# A nanobody against a Helicobacter Sua5/YciO/YrdC/YwlC family protein

The starting design was a nanobody of 113 residues that rested its CDR loops and part of its framework against a Helicobacter protein of the Sua5/YciO/YrdC/YwlC family. All structures and outcomes described here are computed predictions, untested by experiment.

Starting nanobody: QVQLVESGGGLVQPGRSLRLSCAASGYTLSNQGVAWYRQAPGKQRELVASIRGNGVTNYADSVKGRFTISRDNGKNTVYLQMNSLKPEDTAVYYCNVRPKNYWGQGTQVTVSS

Target: MAFVYLAQSDTTIGLLSKDSEQLNALKKRPKNKSVLIESADFRTLKSLVRAPNAFKNLIRRSAKTTFIYPNLNAVRVIRGRHGDFLKRFKTLYSTSANLTQCTYDKEIASNLADVIVSDERGLFESSSSKIFKLYKNKKVRIR

Here is the predicted structure of the unmutated complex.
Amino acid sequence: MAFVYLAQSDTTIGLLSKDSEQLNALKKRPKNKSVLIESADFRTLKSLVRAPNAFKNLIRRSAKTTFIYPNLNAVRVIRGRHGDFLKRFKTLYSTSANLTQCTYDKEIASNLADVIVSDERGLFESSSSKIFKLYKNKKVRIR
Amino acid sequence: QVQLVESGGGLVQPGRSLRLSCAASGYTLSNQGVAWYRQAPGKQRELVASIRGNGVTNYADSVKGRFTISRDNGKNTVYLQMNSLKPEDTAVYYCNVRPKNYWGQGTQVTVSS
């Protein structure tokens, strides 16, 4: 069973794991519900999805943005300090660190994870990512 | 003042067992996440086993099936039962307690043929 990490992401404090079923269980969701994938770089992204040519520049220049690709994977490419943590994994599944329908609580979140990842920014709730669904030649804003 | 005291370390032959204890004073461990880490000389500290606030346990692949984490709320203590010890398990073992991220001083485990 893979470890669950509590870490400050590029957007908000999150719970991360190689095991999406654990994350869904923590959130009291169906085990097979799709979970956001955080990707350490664009090389890793290419192994997960086929990015539509029309949007390759958008994907490369976007920050704090999740794209849902034609294969239905939802992926955010991570750079910066959280990206450094993520490099050794290449990918992790990611979800917000709050209980469903609750605001973030540090004590609750710390007790849901196996590892607390140190971060000089601190561990705190912030804005979630933007989400767009990508088709061959069409982009639809989801959030 | 919070204190975490690890005990139960020692020198043992490969294949033998040890039980480590992490006893807390000034802080209640029940329903809190607790983890055991280890650090061998010249290496980074690594997570070995955890018990989450909800009681779910998890283990590093290198110790899975050999080590068992457990808690005794009546004694305010968390244990690490270490069976089938190997020389690679030689390290200082530390307990870590959530949410405030308290650490103990560590207990040495040496497995030597």
């Amino acid at each position: 069973m893979a470890f669950v990490y509590l870490a400050q992401s590029d957007t908000t404090i999150g719970l991360l794991s190689k095991d999406s079923e654990q994350l869904n269980a923590l959130k009291k969701r169906p085990k097979n519900k799709s979970v956001l994938i955080e990707s350490a770089d664009f090389r890793t992204l290419k192994s997960l999805v086929r990015a539509p040519n029309a949007f390759k520049n958008l994907i490369r220049r976007s920050a704090k943005t999740t794209f849902i690709y034609p294969n239905l994977n939802a992926v955010r490419v991570i750079r910066g300090r959280h990206g450094d943590f993520l490099k050794r994994f290449k990918t992790l599944y990611s979800t917000s660190a709050n209980l469903t329908q609750c605001t973030y609580d540090k004590e609750i979140a710390s007790n849901l994870a196996d590892v607390i990842v140190s971060d000089e920014r601190g561990l705190f709730e912030s804005s979630s990512s933007k989400i767009f669904k990508l088709y061959k030649n069409k982009k639809v804003r989801i959030r | 003042q919070v204190q975490l005291v690890e005990s139960g370390g020692g020198l043992v032959q490969p294949g033998r067992s040890l039980r480590l204890s992490c006893a807390a004073s000034g802080y209640t461990l029940s329903n809190q996440g607790v983890a055991w880490y280890r650090q061998a000389p010249g290496k980074q500290r690594e997570l070995v086993a955890s018990i989450r606030g909800n009681g779910v346990t998890n283990y590093a692949d290198s110790v899975k099936g050999r080590f068992t984490i457990s808690r005794d709320n009546g004694k305010n203590t968390v244990y690490l039962q270490m069976n089938s010890l190997k020389p690679e398990d030689t390290a200082v073992y530390y307990c870590n307690v959530r949410p405030k991220n308290y650490w103990g001083q560590g207990t040495q485990v040496t497995v030597s043929s």

Residues are numbered sequentially along each chain, without an antibody numbering scheme. The nanobody's CDR2 surrounded the target's D114, with hydrogen bonds from S50 and N58 and a salt bridge from R52. Binder residues Q32, G33 and G53 hydrogen-bonded to the target's helical N111. Framework residues L47 and A60 covered the target's F3, while R98 and P99 of CDR3 lay along the stretch from E107 to I116.

Each trial applied one or more swaps to the baseline, the best design up to that point.

## The loops around the target's N111 and D114

The first trial made N58H in CDR2, and this variant was predicted to be a far weaker binder than the baseline. Asparagine had nestled among the target's M1, F3 and D114, hydrogen-bonding to D114 and the A2 backbone. With histidine, no reliable binding arrangement emerged, perhaps because the ring was too bulky for that space.

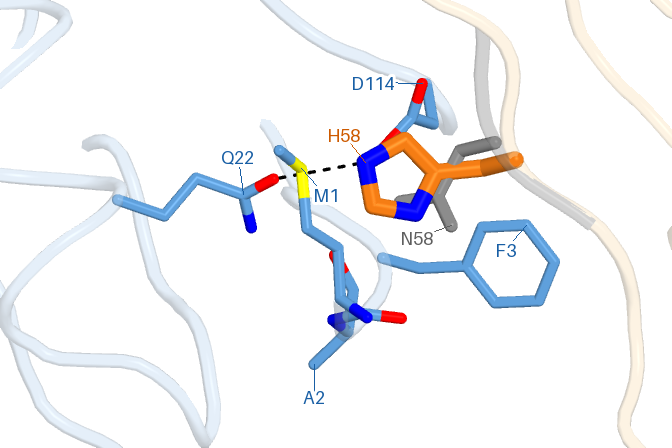
The N58H swap beside target residues M1, A2, F3, Q22 and D114, with the old side chain in gray, the new one in orange and the target's residues in blue. The close-ups each come from a single predicted structure, whose polar contacts are dashed; only those that persist from model to model count as bonds in the text.

The next trial paired Q32L in CDR1 with P99N in CDR3, a mutant expected to bind much less avidly. Leucine could not reproduce glutamine's hydrogen bond to the target's N111, and asparagine replaced a rigid proline that had leaned on E107. The complex could not be modelled with confidence, and either swap may have been responsible.

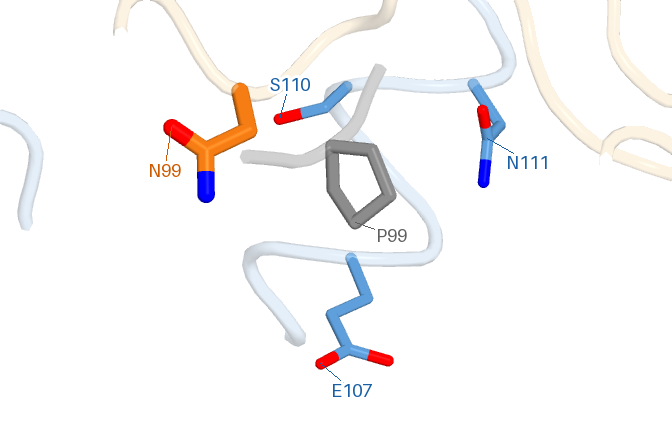
P99N near target residues E107, S110 and N111, with the variant laid onto the earlier design's pose.

Taken together, G33L in CDR1 and T57M in CDR2 were predicted to bind less tightly. Leucine kept the backbone hydrogen bond to the target's N111 and added packing there, while position 57 still only grazed M1. New hydrogen bonds formed elsewhere, but the binder's R52 lost V4 and Q22, and S50 stopped packing against D114. Those losses may have outweighed the gains.

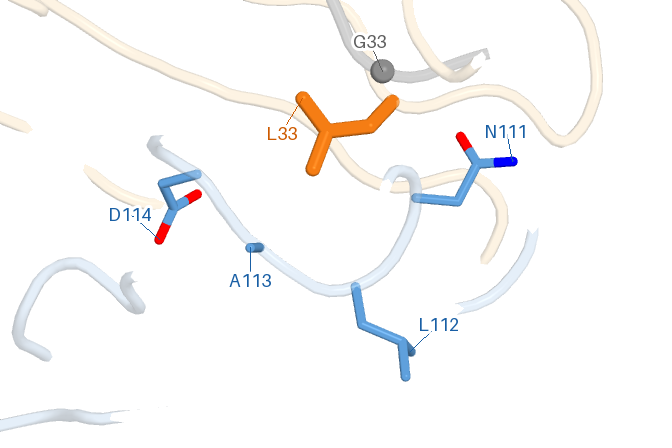
G33L beside target residues N111, L112, A113 and D114.

The variant with R52S and G53E, both in CDR2, was a far weaker binder in the prediction. It had no dependable docked structure. Serine removed the salt bridge to the target's D114, and glutamate put a negative charge where glycine had bonded backbone to backbone with N111. Either could plausibly have disrupted the site.

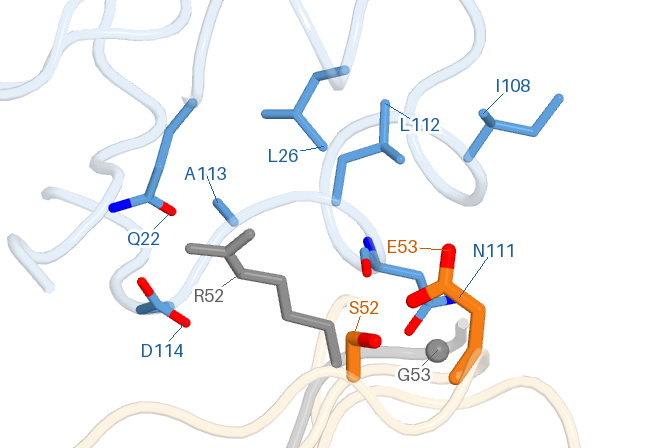
R52S and G53E laid onto the earlier design's pose, among target residues Q22, L26, I108, N111, L112, A113 and D114.

The G33R mutant was expected to bind much less avidly than the baseline. Glycine had approached the target's N111 through its backbone, and the arginine variant found no convincing placement. In this setting, with the binder's R52 already engaging D114, another long cation may have been hard to accommodate.

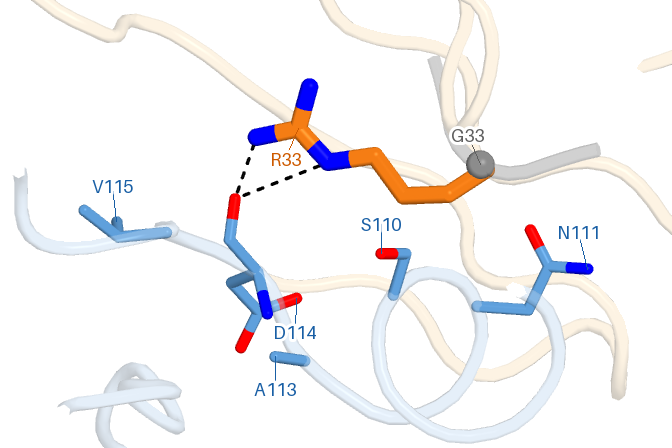
G33R near target residues S110, N111, A113, D114 and V115.

## CDR2 between the target's N-terminus and helices

Taken together, S50R and R52F in CDR2 were predicted to bind more tightly, and the pair entered the baseline. The salt bridge to the target's D114 passed from position 52 to R50, which also reached M1 and hydrogen-bonded to the A2 backbone. F52 settled against V4, Q22, L26 and L112, a largely nonpolar patch well suited to an aromatic ring.

The nanobody shifted as well. Its Q32 and G33 gave up their hydrogen bonds to the target's N111, while N31 gained one and N54 bonded to the L26 backbone. The benefit probably came from dividing the charged and nonpolar jobs between two positions, though neither swap was tried alone.

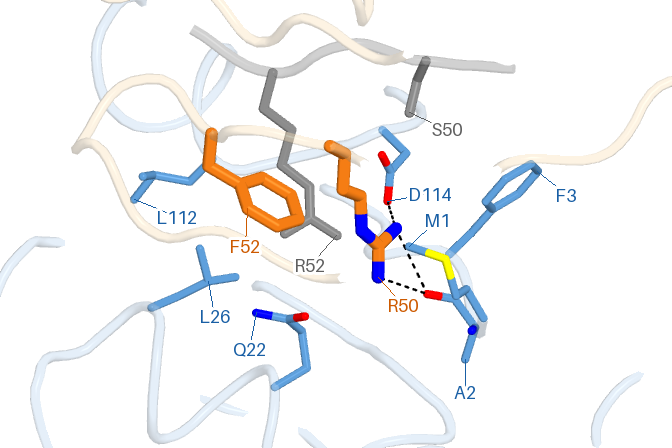
S50R and R52F among target residues M1, A2, F3, Q22, L26, L112 and D114.

The variant combining F52W and P99M, set against this baseline, was a far weaker predicted binder. Tryptophan gained a hydrogen bond to the target's L112 backbone but lost V4, and methionine traded contact with S110 for D114. An oversized ring or the loss of proline's rigidity could have been the cause.

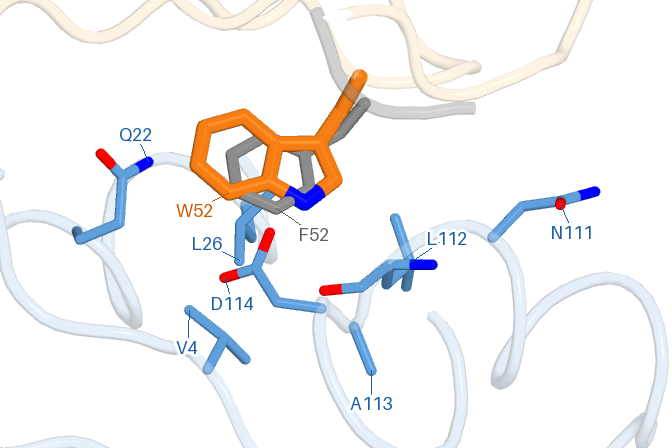
F52W beside target residues V4, Q22, L26, N111, L112, A113 and D114.

The F52I mutant was expected to bind much less avidly. Isoleucine still touched the target's L26 and L112 but no longer reached V4 or Q22. Although the binder's Q32 regained its bond to N111, N58, R98 and P99 each lost contact. A short, branched side chain apparently could not cover the patch as the flat ring had.

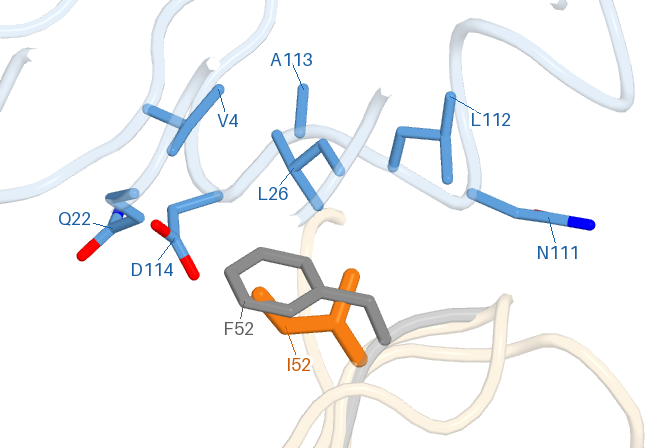
F52I beside target residues V4, Q22, L26, N111, L112, A113 and D114.

Taken alone, R50M was predicted to bind far less tightly. Methionine offered a long side chain, but neither arginine's charge for the target's D114 nor its hydrogen bond to A2. No trustworthy complex resulted, suggesting that length was not enough.

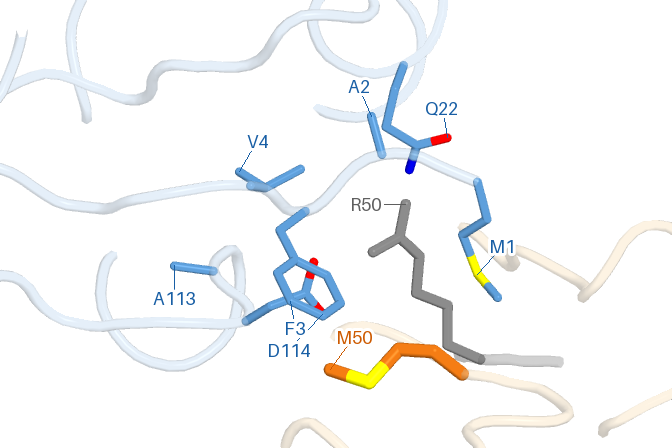
R50M near target residues M1, A2, F3, V4, Q22, A113 and D114.

The R50F variant was computed to be a far weaker binder than the baseline. Its position on the target was likewise unresolved. A ring might have packed against the target's M1, but it could not pair with D114, which again pointed to the importance of arginine's charged tip.

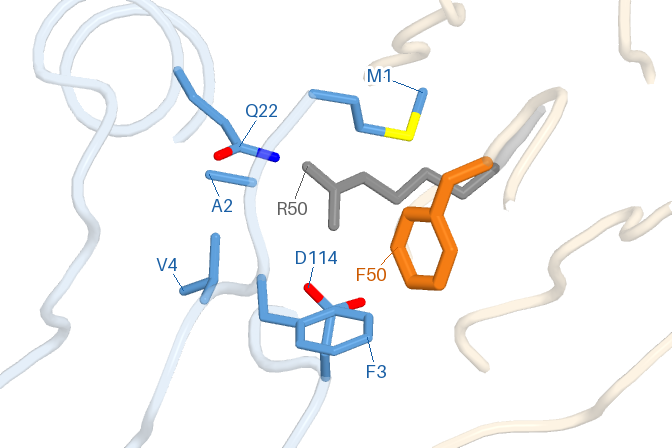
R50F near target residues M1, A2, F3, V4, Q22 and D114.

The N58S mutant was expected to bind more avidly, and it became the baseline. Since the shift, asparagine had pressed against the target's M1 and Q22 and hydrogen-bonded to Q22. Serine kept only the hydrogen bond. Lost packing does not explain a gain, but the smaller residue may have eased crowding near the binder's R50.

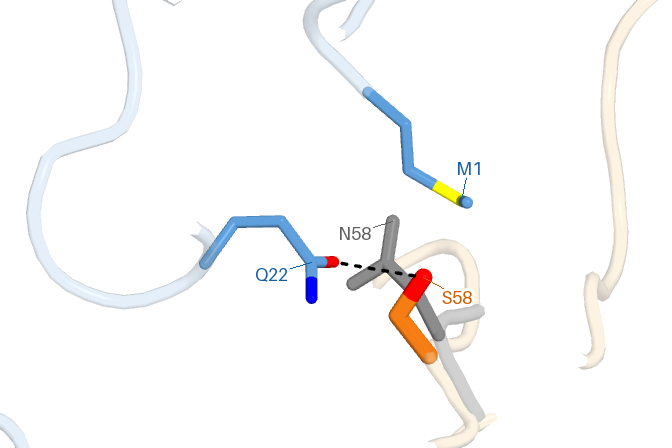
N58S beside target residues M1 and Q22.

On its own, F52M was predicted to bind far less tightly. Methionine retained the target's V4, L26 and L112 but lost Q22, as isoleucine had. That change seemed small for so large a penalty, and the ring's breadth and rigidity may also have mattered.

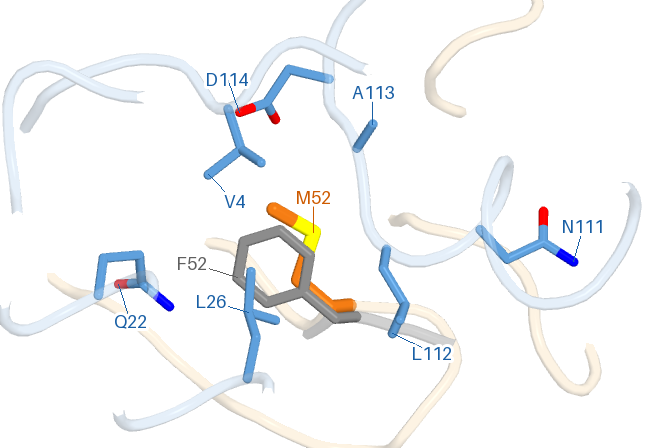
F52M beside target residues V4, Q22, L26, N111, L112, A113 and D114.

## The central loop and its CDR1 and CDR3 flanks

The variant with Q32E and R50S was a far weaker predicted binder than the baseline. No credible complex was obtained. Q32 had only brushed the target's E107 and N111, so glutamate brought like charges near each other. Serine abandoned R50's bonds to A2, Q22 and D114, and unlike in the starting design, there was no R52 to supply a salt bridge. The earlier swaps at position 50 made this the likelier cause, although the effects were not separated.

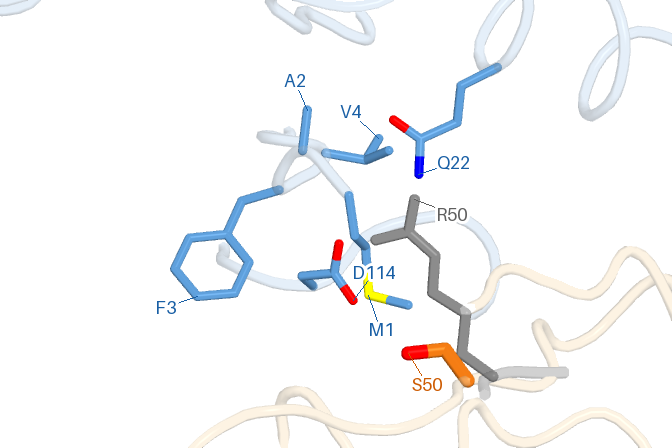
R50S near target residues M1, A2, F3, V4, Q22 and D114.

The R98L mutant, altered in CDR3, was expected to bind less avidly. Both side chains lay against the target's D114, so the contacts did not explain the decline. Removing a positive charge near that aspartate may have contributed.

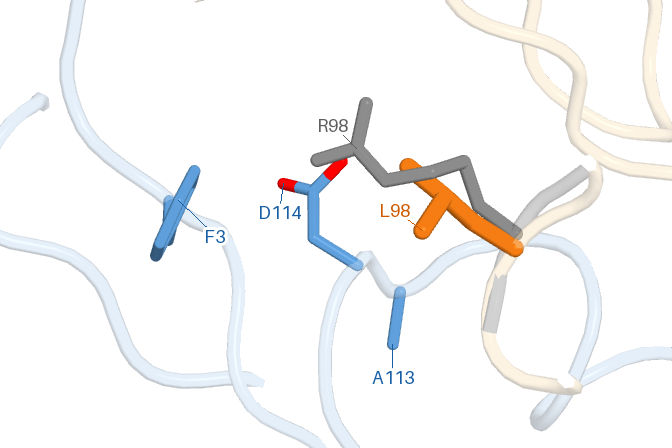
R98L beside target residues F3, A113 and D114.

Tried again on the current baseline, G33R was predicted to bind more tightly, and it was carried forward. Glycine had by now scarcely met the target's N111. Arginine restored the backbone hydrogen bond, lay along N111 and D114, and formed a salt bridge with D114. The binder's F52 exchanged V4 for A113, A60 reached M1, and N31 lost its bond to N111.

The same swap had fared very poorly in the starting design. The intervening swaps at positions 50, 52 and 58, with the accompanying shift, had presumably opened a route to the aspartate.

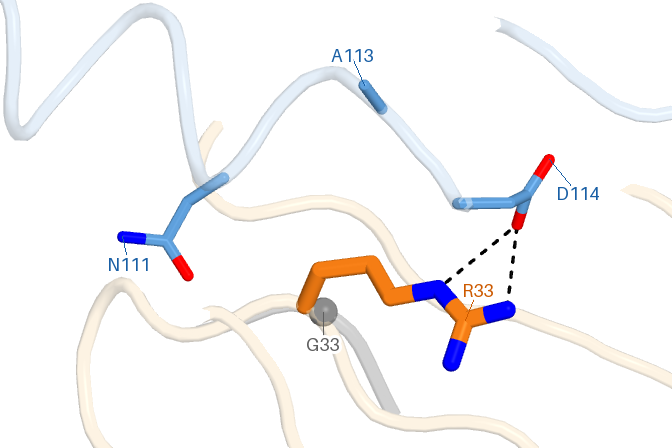
G33R beside target residues N111, A113 and D114.

The S58G variant was an essentially equivalent binder in the prediction, so serine stayed in the baseline. Glycine lost the side-chain hydrogen bond to the target's Q22, but the binder's T57 backbone bonded to Q22 instead, and F52 gained V4 and D114. Small size seemed to matter more here than the hydroxyl.

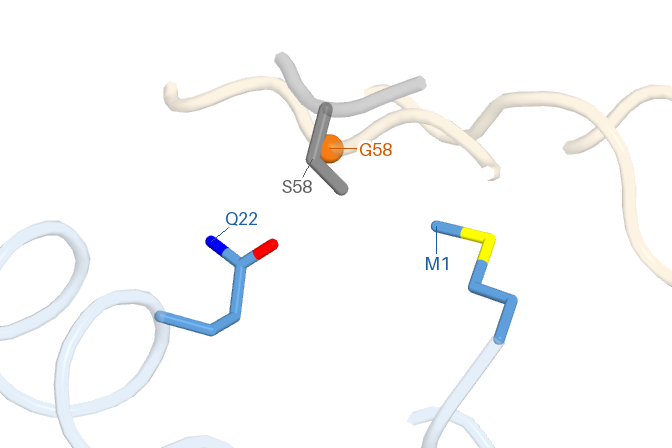
S58G beside target residues M1 and Q22.

The F52R mutant was expected to bind much less avidly than the baseline. It removed the ring from the target's Q22, L26, L112 and A113 and left the binding arrangement uncertain. Arginine had served here at the start, but with R33 and R50 now engaging D114, it probably crowded like charges together while sacrificing nonpolar packing.

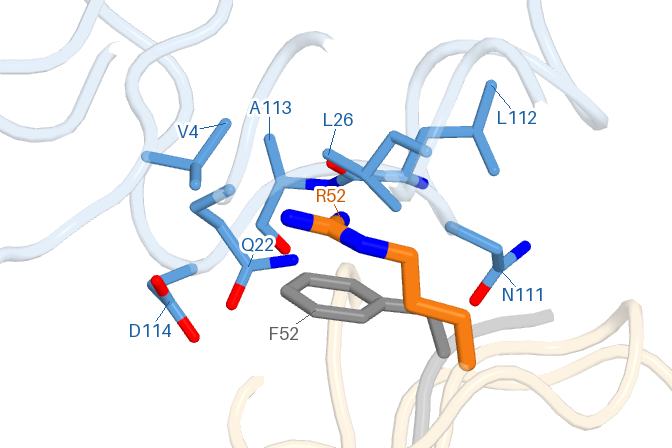
F52R laid onto the earlier design's pose, among target residues V4, Q22, L26, N111, L112, A113 and D114.

## What the target wants from a binder

The best design carried G33R, S50R, R52F and N58S. It was predicted to bind far better than the starting nanobody, with a confidently modelled interface.

Final nanobody: QVQLVESGGGLVQPGRSLRLSCAASGYTLSNQRVAWYRQAPGKQRELVARIFGNGVTSYADSVKGRFTISRDNGKNTVYLQMNSLKPEDTAVYYCNVRPKNYWGQGTQVTVSS

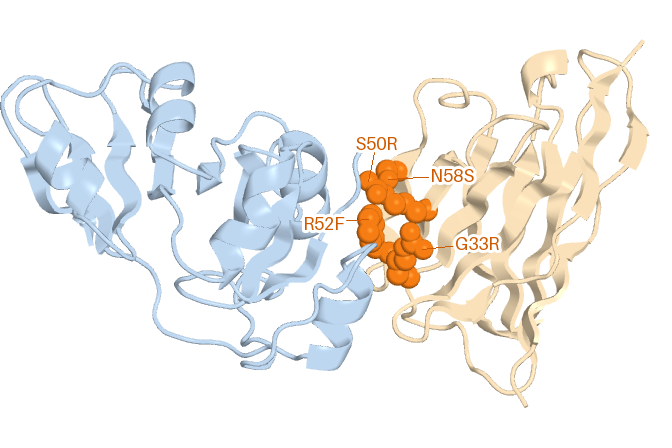
The whole final complex, with the target in pale blue, the binder in pale orange and the side chains that differ from the start as orange spheres.

The predictions favored positive charge around the target's D114. Binder R50 supplied a salt bridge while also bonding to A2 and Q22, and R33 added another once CDR2 had been remodelled. Arginine was also preferred to leucine at nearby position 98. For the patch formed by the target's Q22, L26, L112 and A113, the favored residue was phenylalanine at binder position 52, with a small serine or glycine at position 58 beside Q22.

Around this core, binder G53 and R33 held the target's N111 through backbone hydrogen bonds. L47 and A60 covered the N-terminus, N54 and V56 met the helix bearing L26, and P99 rested on S110.

The predictions argued against uncharged replacements for R50, against isoleucine, methionine or arginine in place of F52, and against histidine at position 58 in the starting pose. Tryptophan at 52 and the swaps at 32, 53, 57 and 99 were disfavored only in combinations, leaving their individual effects open. Position 33 showed that a side chain's predicted value could reverse when the residues around it changed.